# A helical minibinder against a cytochrome P460 family protein

We start with a minibinder of 65 residues, folded into three helices and set against a cytochrome P460 family protein from Nitrospinota. No experimental affinity measurements lie behind what follows: the structures and the outcomes are all computed predictions.

Here is the target: MKLKKCLKTALALAALSLSATSVMAESAKVPFPTEHRSWEHVRSTVIHDKANPLFGFLSTYANDSALEANKKGGEYPEGSYFVGIFHDVVDQGGIMTQGDRLKYVVMYKNKAFKETGGWGFQAFDPTGKQALIKDPKTGCYQCHTQVESSGYVFSKFSK

And here is the starting binder: NEEADLEFFAFEAMFLAYAKGLSPEEAYELFAERKGEGDPKYGEILARNRDRFLEILRRALEEAQ

Backbone model:
């Protein structure tokens, strides 16, 4: 689908773009939200297709300001935070359970990230200690422009 | 374009390697198996390009350090 093609292109380009722009990006780091498990759950999604780059269990959490804006459909205020936790999928006779944690994906609203719509984008290893995206503009943001009218956020709160 | 596909695949496999503490070769074997289960054409691409994939994956892992 369109999202799959966009992710493939953006991720490949991000692996190659190292150079002088990394100085500016490093000064505006995306923090890892260590207390995310105390935040409200937004939505769970299972991407069951092993060919899909987003394969896995995705559990999304949001801090208070992000959740409020998400529910209302307005603009996200400064300090809005989403974390997505990807786990492997264990399927035992149609009962699908979370396996190993695969990665975190994070969106953090801050005015320092003007080149990416006011959002800092990052992916972290399963411990949350290693930031793994070198060029979030091409690696993350380009796909998220598809939902610019929804504040660049794909996930909608699910009661 | 297989070279672009391999670059994208190697980047995906980098996350798998970190998540499970895998060597590049172990990550290739798990990733290629999964992708081939999802789409046999991806499995074929990865099987005929194993050495090139590993070259790209090793480079990506070194750059992430």

The binder's first helix runs from the target's Pro53 loop to a largely nonpolar patch around Leu102, Ala123, Leu132 and Ile133. At the end of that helix, Lys20 pairs with the target's Asp88 and Asp100. The second helix meets the target's Asp88, Lys50 and Ala51, and the third rests Tyr42 on that same alanine. Each candidate we look at is built from the best design so far and compared with it.

## The Pro53 loop and its surroundings

Let's begin with E12D+Y18L+R34W. The binder's Glu12 lies against the target's Pro53, Tyr18 covers the target's Leu132, and Arg34 makes a salt bridge to the target's Asp88. The binder bearing these replacements is predicted to engage the target far less tightly than the starting design does. It has no reliable placement on the target. Tryptophan cannot keep the salt bridge, and the smaller side chains may cover less surface, but we can't separate those effects.

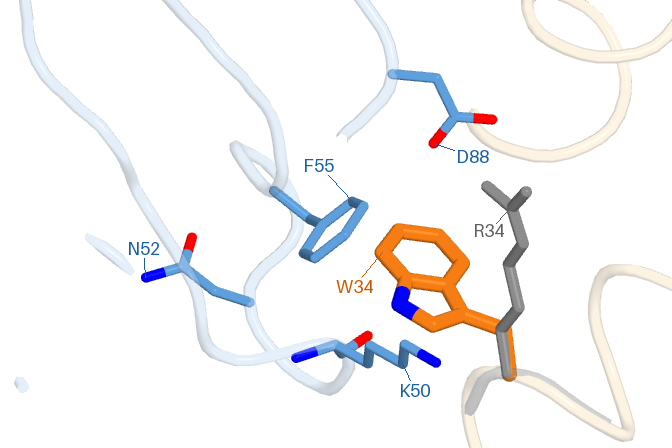
R34W, overlaid on the earlier pose near the target's Lys50, Phe55 and Asp88, with the old side chain gray, the new one orange and target residues blue. Dashes in these pictures mark polar contacts in a single prediction; the text counts only contacts that most of the models share.

Next comes F8L+D39N. The binder's Phe8 touches the target's Lys8, Leu11 and Pro53, while Asp39 only grazes the target's Ala51. The predicted effect on the binder's hold is a much looser grip. The pose becomes uncertain, perhaps because leucine lacks the flat ring that suits a proline, though losing the aspartate's charge could also matter.

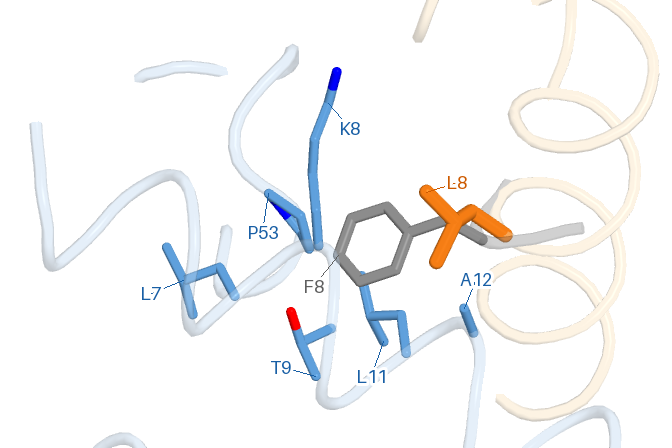
F8L beside the target's Lys8, Leu11 and Pro53.

Now take E12Y+K35L. Glu12 is our contact with the target's Pro53, and the binder's Lys35 leans on the target's Ala51 and hydrogen-bonds to its backbone. This variant is expected to bind far less strongly. No dependable pose emerges. Leucine's side chain cannot donate a hydrogen bond, and tyrosine may crowd the loop.

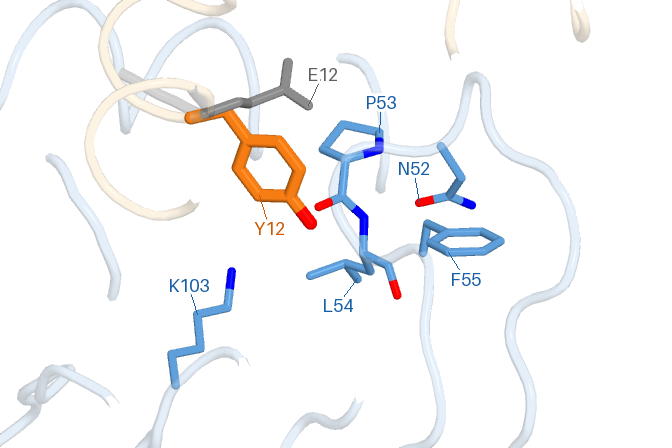
E12Y, overlaid on the earlier pose, near the target's Asn52, Pro53 and Phe55.

## Around Leu102 and Leu132

With F11E+F15P+A19E we move along the first helix. Phe11 rests on the target's Ile133, Phe15 on its Lys103, Ala123 and Leu132, and Ala19 on its Leu102. The sequence containing these replacements is predicted to bind much more loosely. It finds no clear position, plausibly because we have put charges against nonpolar surface and a proline in the middle of a helix.

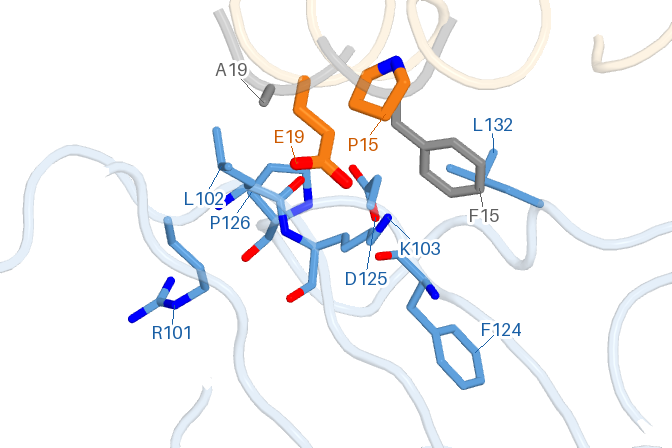
F15P and A19E, overlaid on the earlier pose, near the target's Leu102, Lys103 and Leu132.

Consider L16F+Y18F+A60Y. The binder's Leu16 brushes the target's Leu102, Tyr18 lies on the target's Leu132, and Ala60 has no lasting contact. This binder is predicted to engage the target more tightly than the best design so far, and we carry all three replacements forward.

Phe16 now presses on the target's Leu102, Phe18 meets the target's Pro126, and Tyr60 stays clear. The binder's Lys35 gains a hydrogen bond to the backbone of the target's Lys50 and stops leaning on Ala51. Better nonpolar packing could explain the gain, but we can't credit any one replacement.

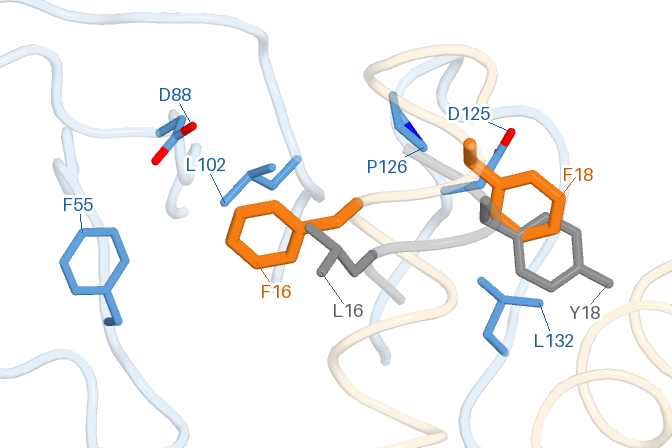
Y18F and L16F near the target's Leu102, Pro126 and Leu132.

From there we try F15M+F16Y+K20I. In this design Phe15 touches the target's Leu102, Lys103, Asp125 and Leu132, Phe16 shares that Leu102, and Lys20 bridges the target's Asp88 and Asp100. The modelled hold on the target is far looser, with no trustworthy pose. Isoleucine cannot pair with the aspartates, and flexible methionine may be a poor substitute for a ring.

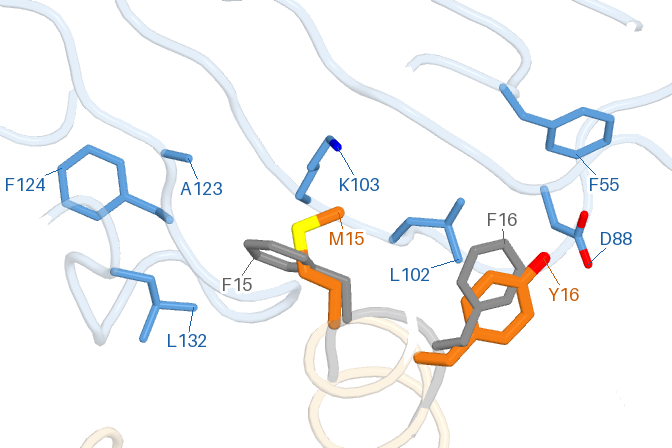
F15M and F16Y, overlaid on the earlier pose, near the target's Phe55, Leu102 and Leu132.

What about A19V+E37M? The binder's Ala19 sits on the target's Leu102, and Glu37 forms a salt bridge with the target's Lys50. The variant is expected to bind much less strongly. Its placement is unresolved. Valine is branched and less comfortable in a helix, while methionine gives up the charge pair, so either could be responsible.

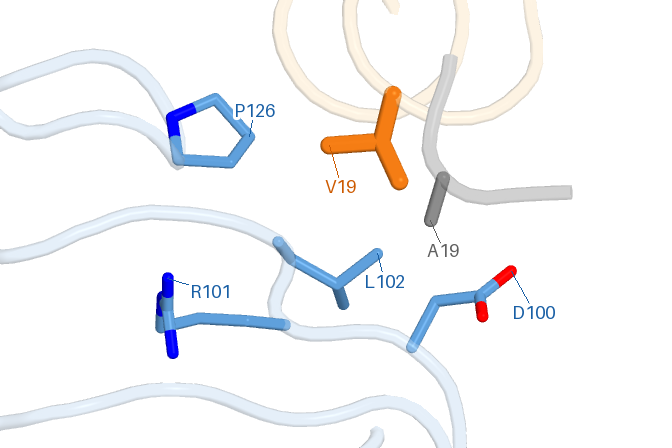
A19V near the target's Arg101, Leu102 and Pro126.

## The Lys50 loop and the first helix

The candidate R34L+E37R+D39N concentrates on the second helix and the loop after it. Arg34 pairs with the target's Asp88 and lies against its Lys50, Glu37 pairs with that lysine, and Asp39 skims the target's Ala51. This sequence is predicted to bind far more loosely. We get no convincing pose, likely because both salt bridges are removed and a positive arginine now faces a positive lysine.

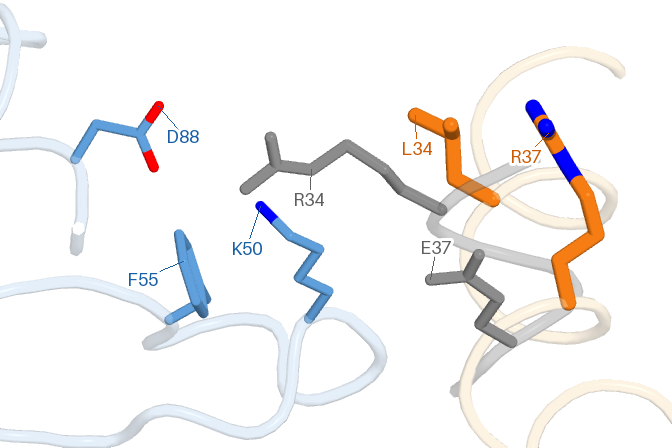
R34L and E37R near the target's Lys50, Phe55 and Asp88.

Back on the first helix, we have E12K+F15H+F18E. Glu12 touches the target's Pro53, Phe15 lies between its Leu102 and Leu132, and Phe18 covers its Pro126. This binder is predicted to engage the target much less tightly than the best design so far. It fails to settle into a clear pose. Making both phenylalanines polar probably spoils the nonpolar face, and the charge reversal at position 12 may add to that.

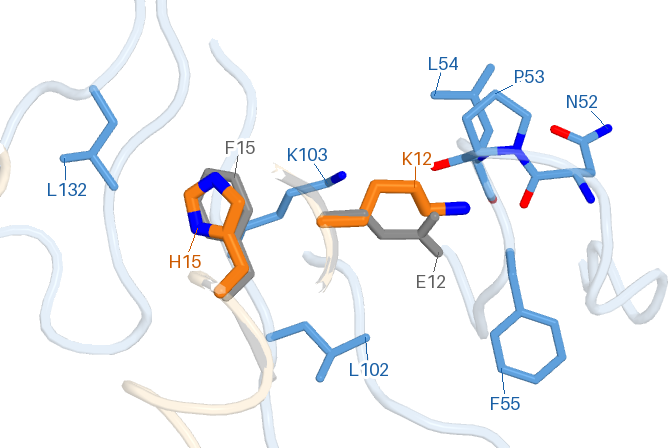
F15H and E12K, overlaid on the earlier pose, near the target's Pro53, Leu102 and Leu132.

Then there is K35Y+E37W+Q65K. The binder's Lys35 bonds to the backbone of the target's Lys50, Glu37 pairs with its side chain, and the terminal Gln65 lightly touches the target's Gln130. The computed effect is a far looser hold, without a dependable pose. My reading is that bulky rings are poor substitutes for the charged groups that grip this loop.

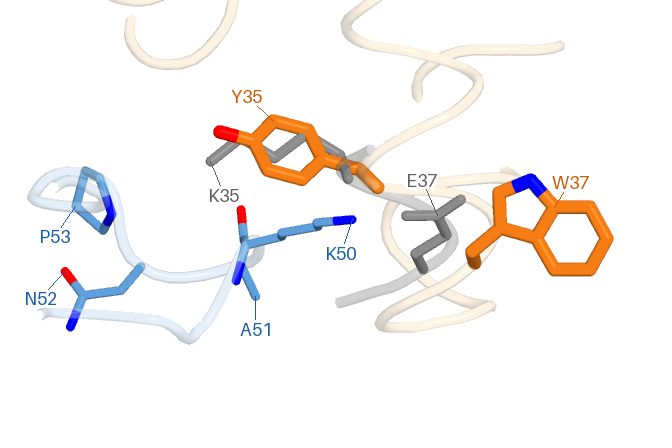
K35Y and E37W, overlaid on the earlier pose, beside the target's Lys50, Ala51 and Asn52.

Look now at F18M+A19I+G38W. Phe18 meets the target's Pro126, Ala19 meets its Leu102, and Gly38 just reaches its Asp49, Lys50 and Ala51. The variant is expected to bind far less strongly. No reliable arrangement appears. Two very small residues have grown where the proteins come close, so crowding is a reasonable guess.

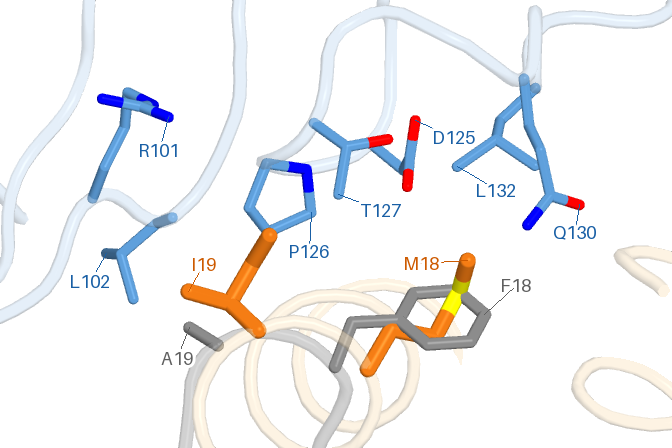
A19I and F18M, overlaid on the earlier pose, near the target's Leu102, Pro126 and Leu132.

G21K changes a glycine in the loop after the binder's first helix, which has no regular contact with the target. The sequence containing it is predicted to bind about as tightly as before, and we keep the glycine. Lys21 also stays off the target, which probably explains why it matters so little.

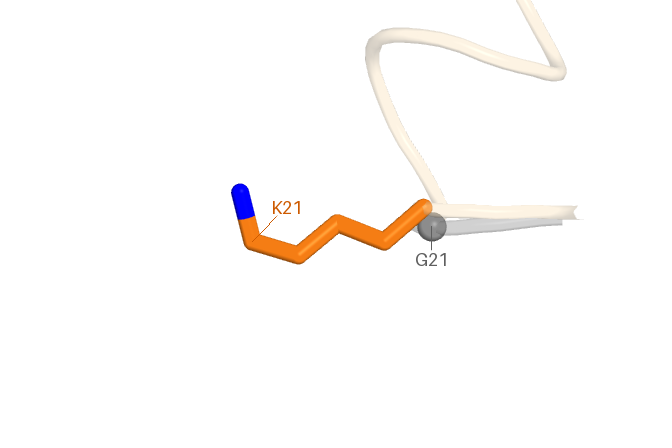
G21K, with no target residue close enough to be drawn.

## The nonpolar patch and the aspartates

F15V changes only the ring that touches the target's Leu102, Lys103, Asp125 and Leu132. This binder is predicted to engage the target far less tightly than the best design so far. It has no clear pose, and here we can name the replacement responsible. Valine is nonpolar too, so we infer that the site needs phenylalanine's reach and shape as well.

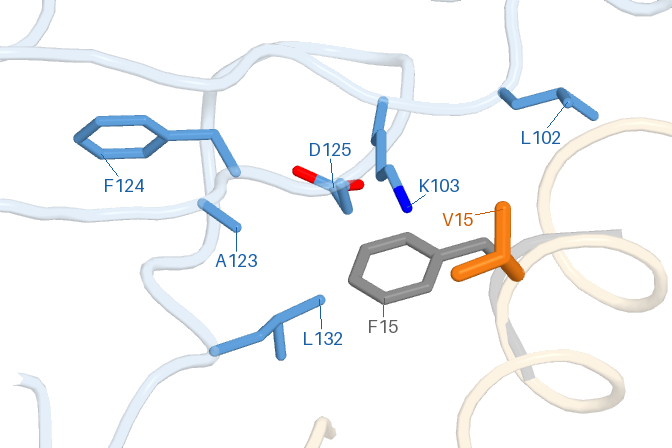
F15V, overlaid on the earlier pose, among the target's Leu102, Lys103, Ala123 and Leu132.

In K20L+L61R, we replace the lysine that bridges the target's Asp88 and Asp100, along with a third-helix leucine that makes no sustained target contact. The predicted hold is much looser, and the pose is uncertain. The lost salt bridges are the obvious suspect, although Arg61 could disturb the binder's own fold.

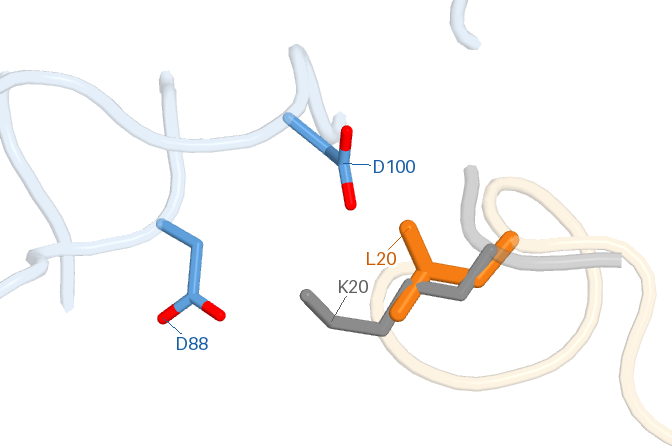
K20L, overlaid on the earlier pose, beside the target's Asp88 and Asp100.

Now for F11M+F31N. The binder's Phe11 rests on the target's Ile133, while Phe31, in the second helix, has no consistent contact with the target. The variant is expected to bind more strongly, and it becomes the best design so far.

Met11 still meets the target's Ile133, and Asn31 stays off the interface. Around them, the binder's Phe15 picks up the target's Ala123 and Ile133, and Phe9 reaches the target's Pro53. Meanwhile the binder's Met14 leaves the target's Leu132, and Phe18 leaves its Pro126. The first helix seems to reseat itself, though we can't say which replacement allows it.

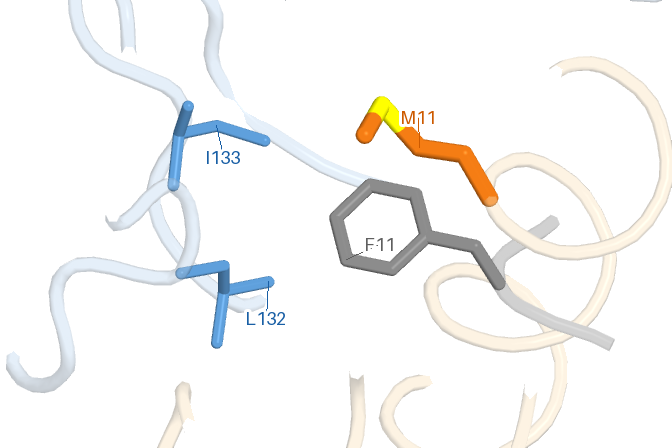
F11M beside the target's Leu132 and Ile133.

A19M changes the alanine that now lies against the target's Leu102 and Pro126. The sequence containing it is predicted to bind far more loosely. No credible pose remains. Since even a flexible nonpolar side chain does this on its own, the likely problem is lack of room.

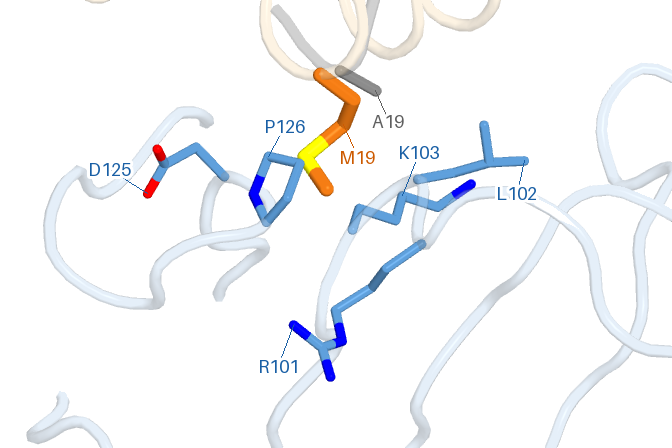
A19M, overlaid on the earlier pose, near the target's Leu102, Lys103 and Pro126.

With F16L, the ring pressing on the target's Leu102 returns to the starting leucine. This binder is predicted to engage the target more tightly than the best design so far, so we keep the leucine. Leu16 only brushes the target's Leu102, and the contacts don't explain the gain. It does suggest that the earlier improvement containing L16F owed more to its companions, though the background has since changed.

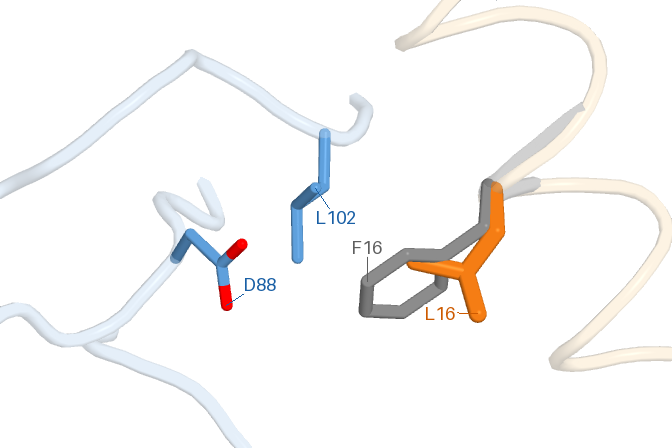
F16L near the target's Asp88 and Leu102.

Next is K20R+G38A. Lys20 pairs with the target's Asp88 and Asp100, and Gly38 skims the target's Asp49, Lys50 and Ala51. The modelled hold on the target is far looser.

Arg20 keeps the bridge to Asp88 but loses Asp100. Ala38 presses on the target's Lys50 and Ala51, and the binder's Glu37 loses its bridge to that lysine, while Ala19 gains contact with the target's Pro126. The added packing apparently can't make up for the broken charge pairs.

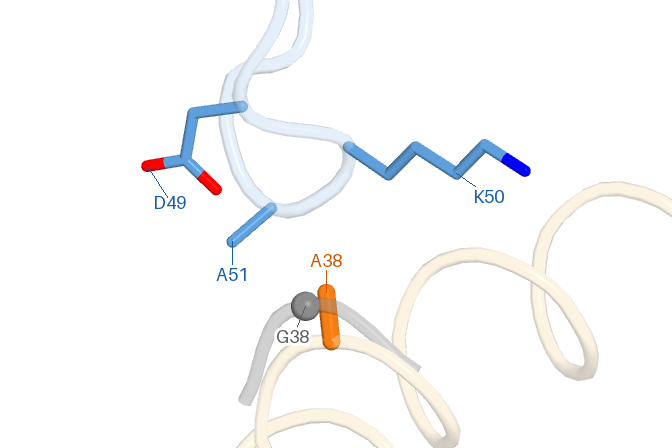
G38A beside the target's Asp49, Lys50 and Ala51.

F15Y+A19S adds a hydroxyl at each of two positions. Phe15 touches the target's Lys103, Ala123, Leu132 and Ile133, and Ala19 touches its Leu102. The variant is expected to bind much less strongly. Tyr15 loses Ile133 but keeps the others, and Ser19 stays on Leu102. Burying hydroxyls against nonpolar surface may be the cost, at either position or both.

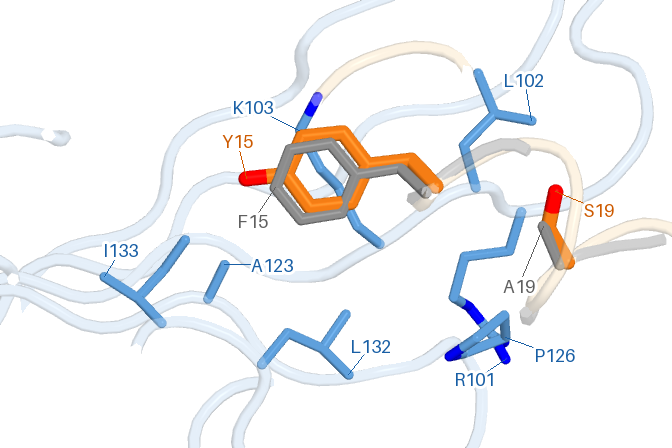
F15Y and A19S near the target's Leu102, Ala123, Leu132 and Ile133.

## The whole interface

The best design overall carries F11M+Y18F+F31N+A60Y, with Leu16 restored, and is predicted to bind far more tightly than the start.

Its sequence is: NEEADLEFFAMEAMFLAFAKGLSPEEAYELNAERKGEGDPKYGEILARNRDRFLEILRRYLEEAQ

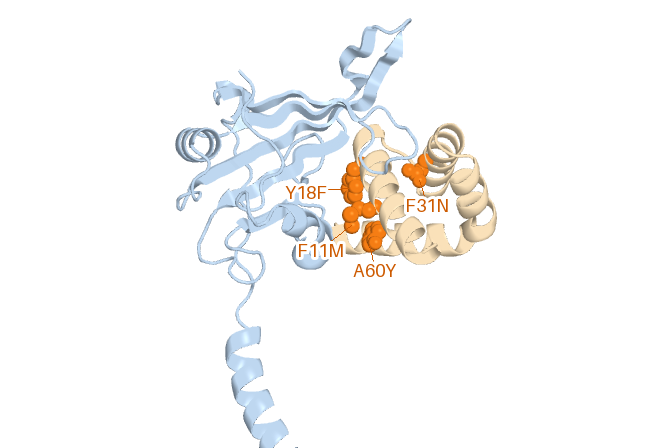
The final complex, with the target pale blue, the binder pale orange and side chains that differ from the start as orange spheres.

The interface is modelled with confidence. The binder's Phe8, Phe9 and Glu12 gather around the target's Pro53, and Phe18 lies on the target's Gln130 and Leu132. In the third helix, Glu63 touches the target's Lys134, while Ala64 meets its Leu132 and makes a backbone hydrogen bond to its Gln130.

So what does this target want? The predictions favor a closely fitted nonpolar face on the binder's first helix. The clearest preferences come from single replacements: phenylalanine over valine at 15, against the target's Ala123, Leu132 and Ile133; alanine over methionine at 19, against its Leu102; and leucine over phenylalanine at 16. Met11 and Phe18 fit this face too, though both arrived with other replacements.

Around that face, the predictions favor matched polar groups: Lys20 for the target's Asp88 and Asp100, Arg34 for Asp88, Glu37 for Lys50, and Lys35 for the backbone of the Lys50 loop. That evidence comes from combined replacements, so it is less certain for each position. What the predictions tell us to avoid is added bulk at 19 and probably 38, polar or smaller side chains at 15, and the loss of those salt bridges.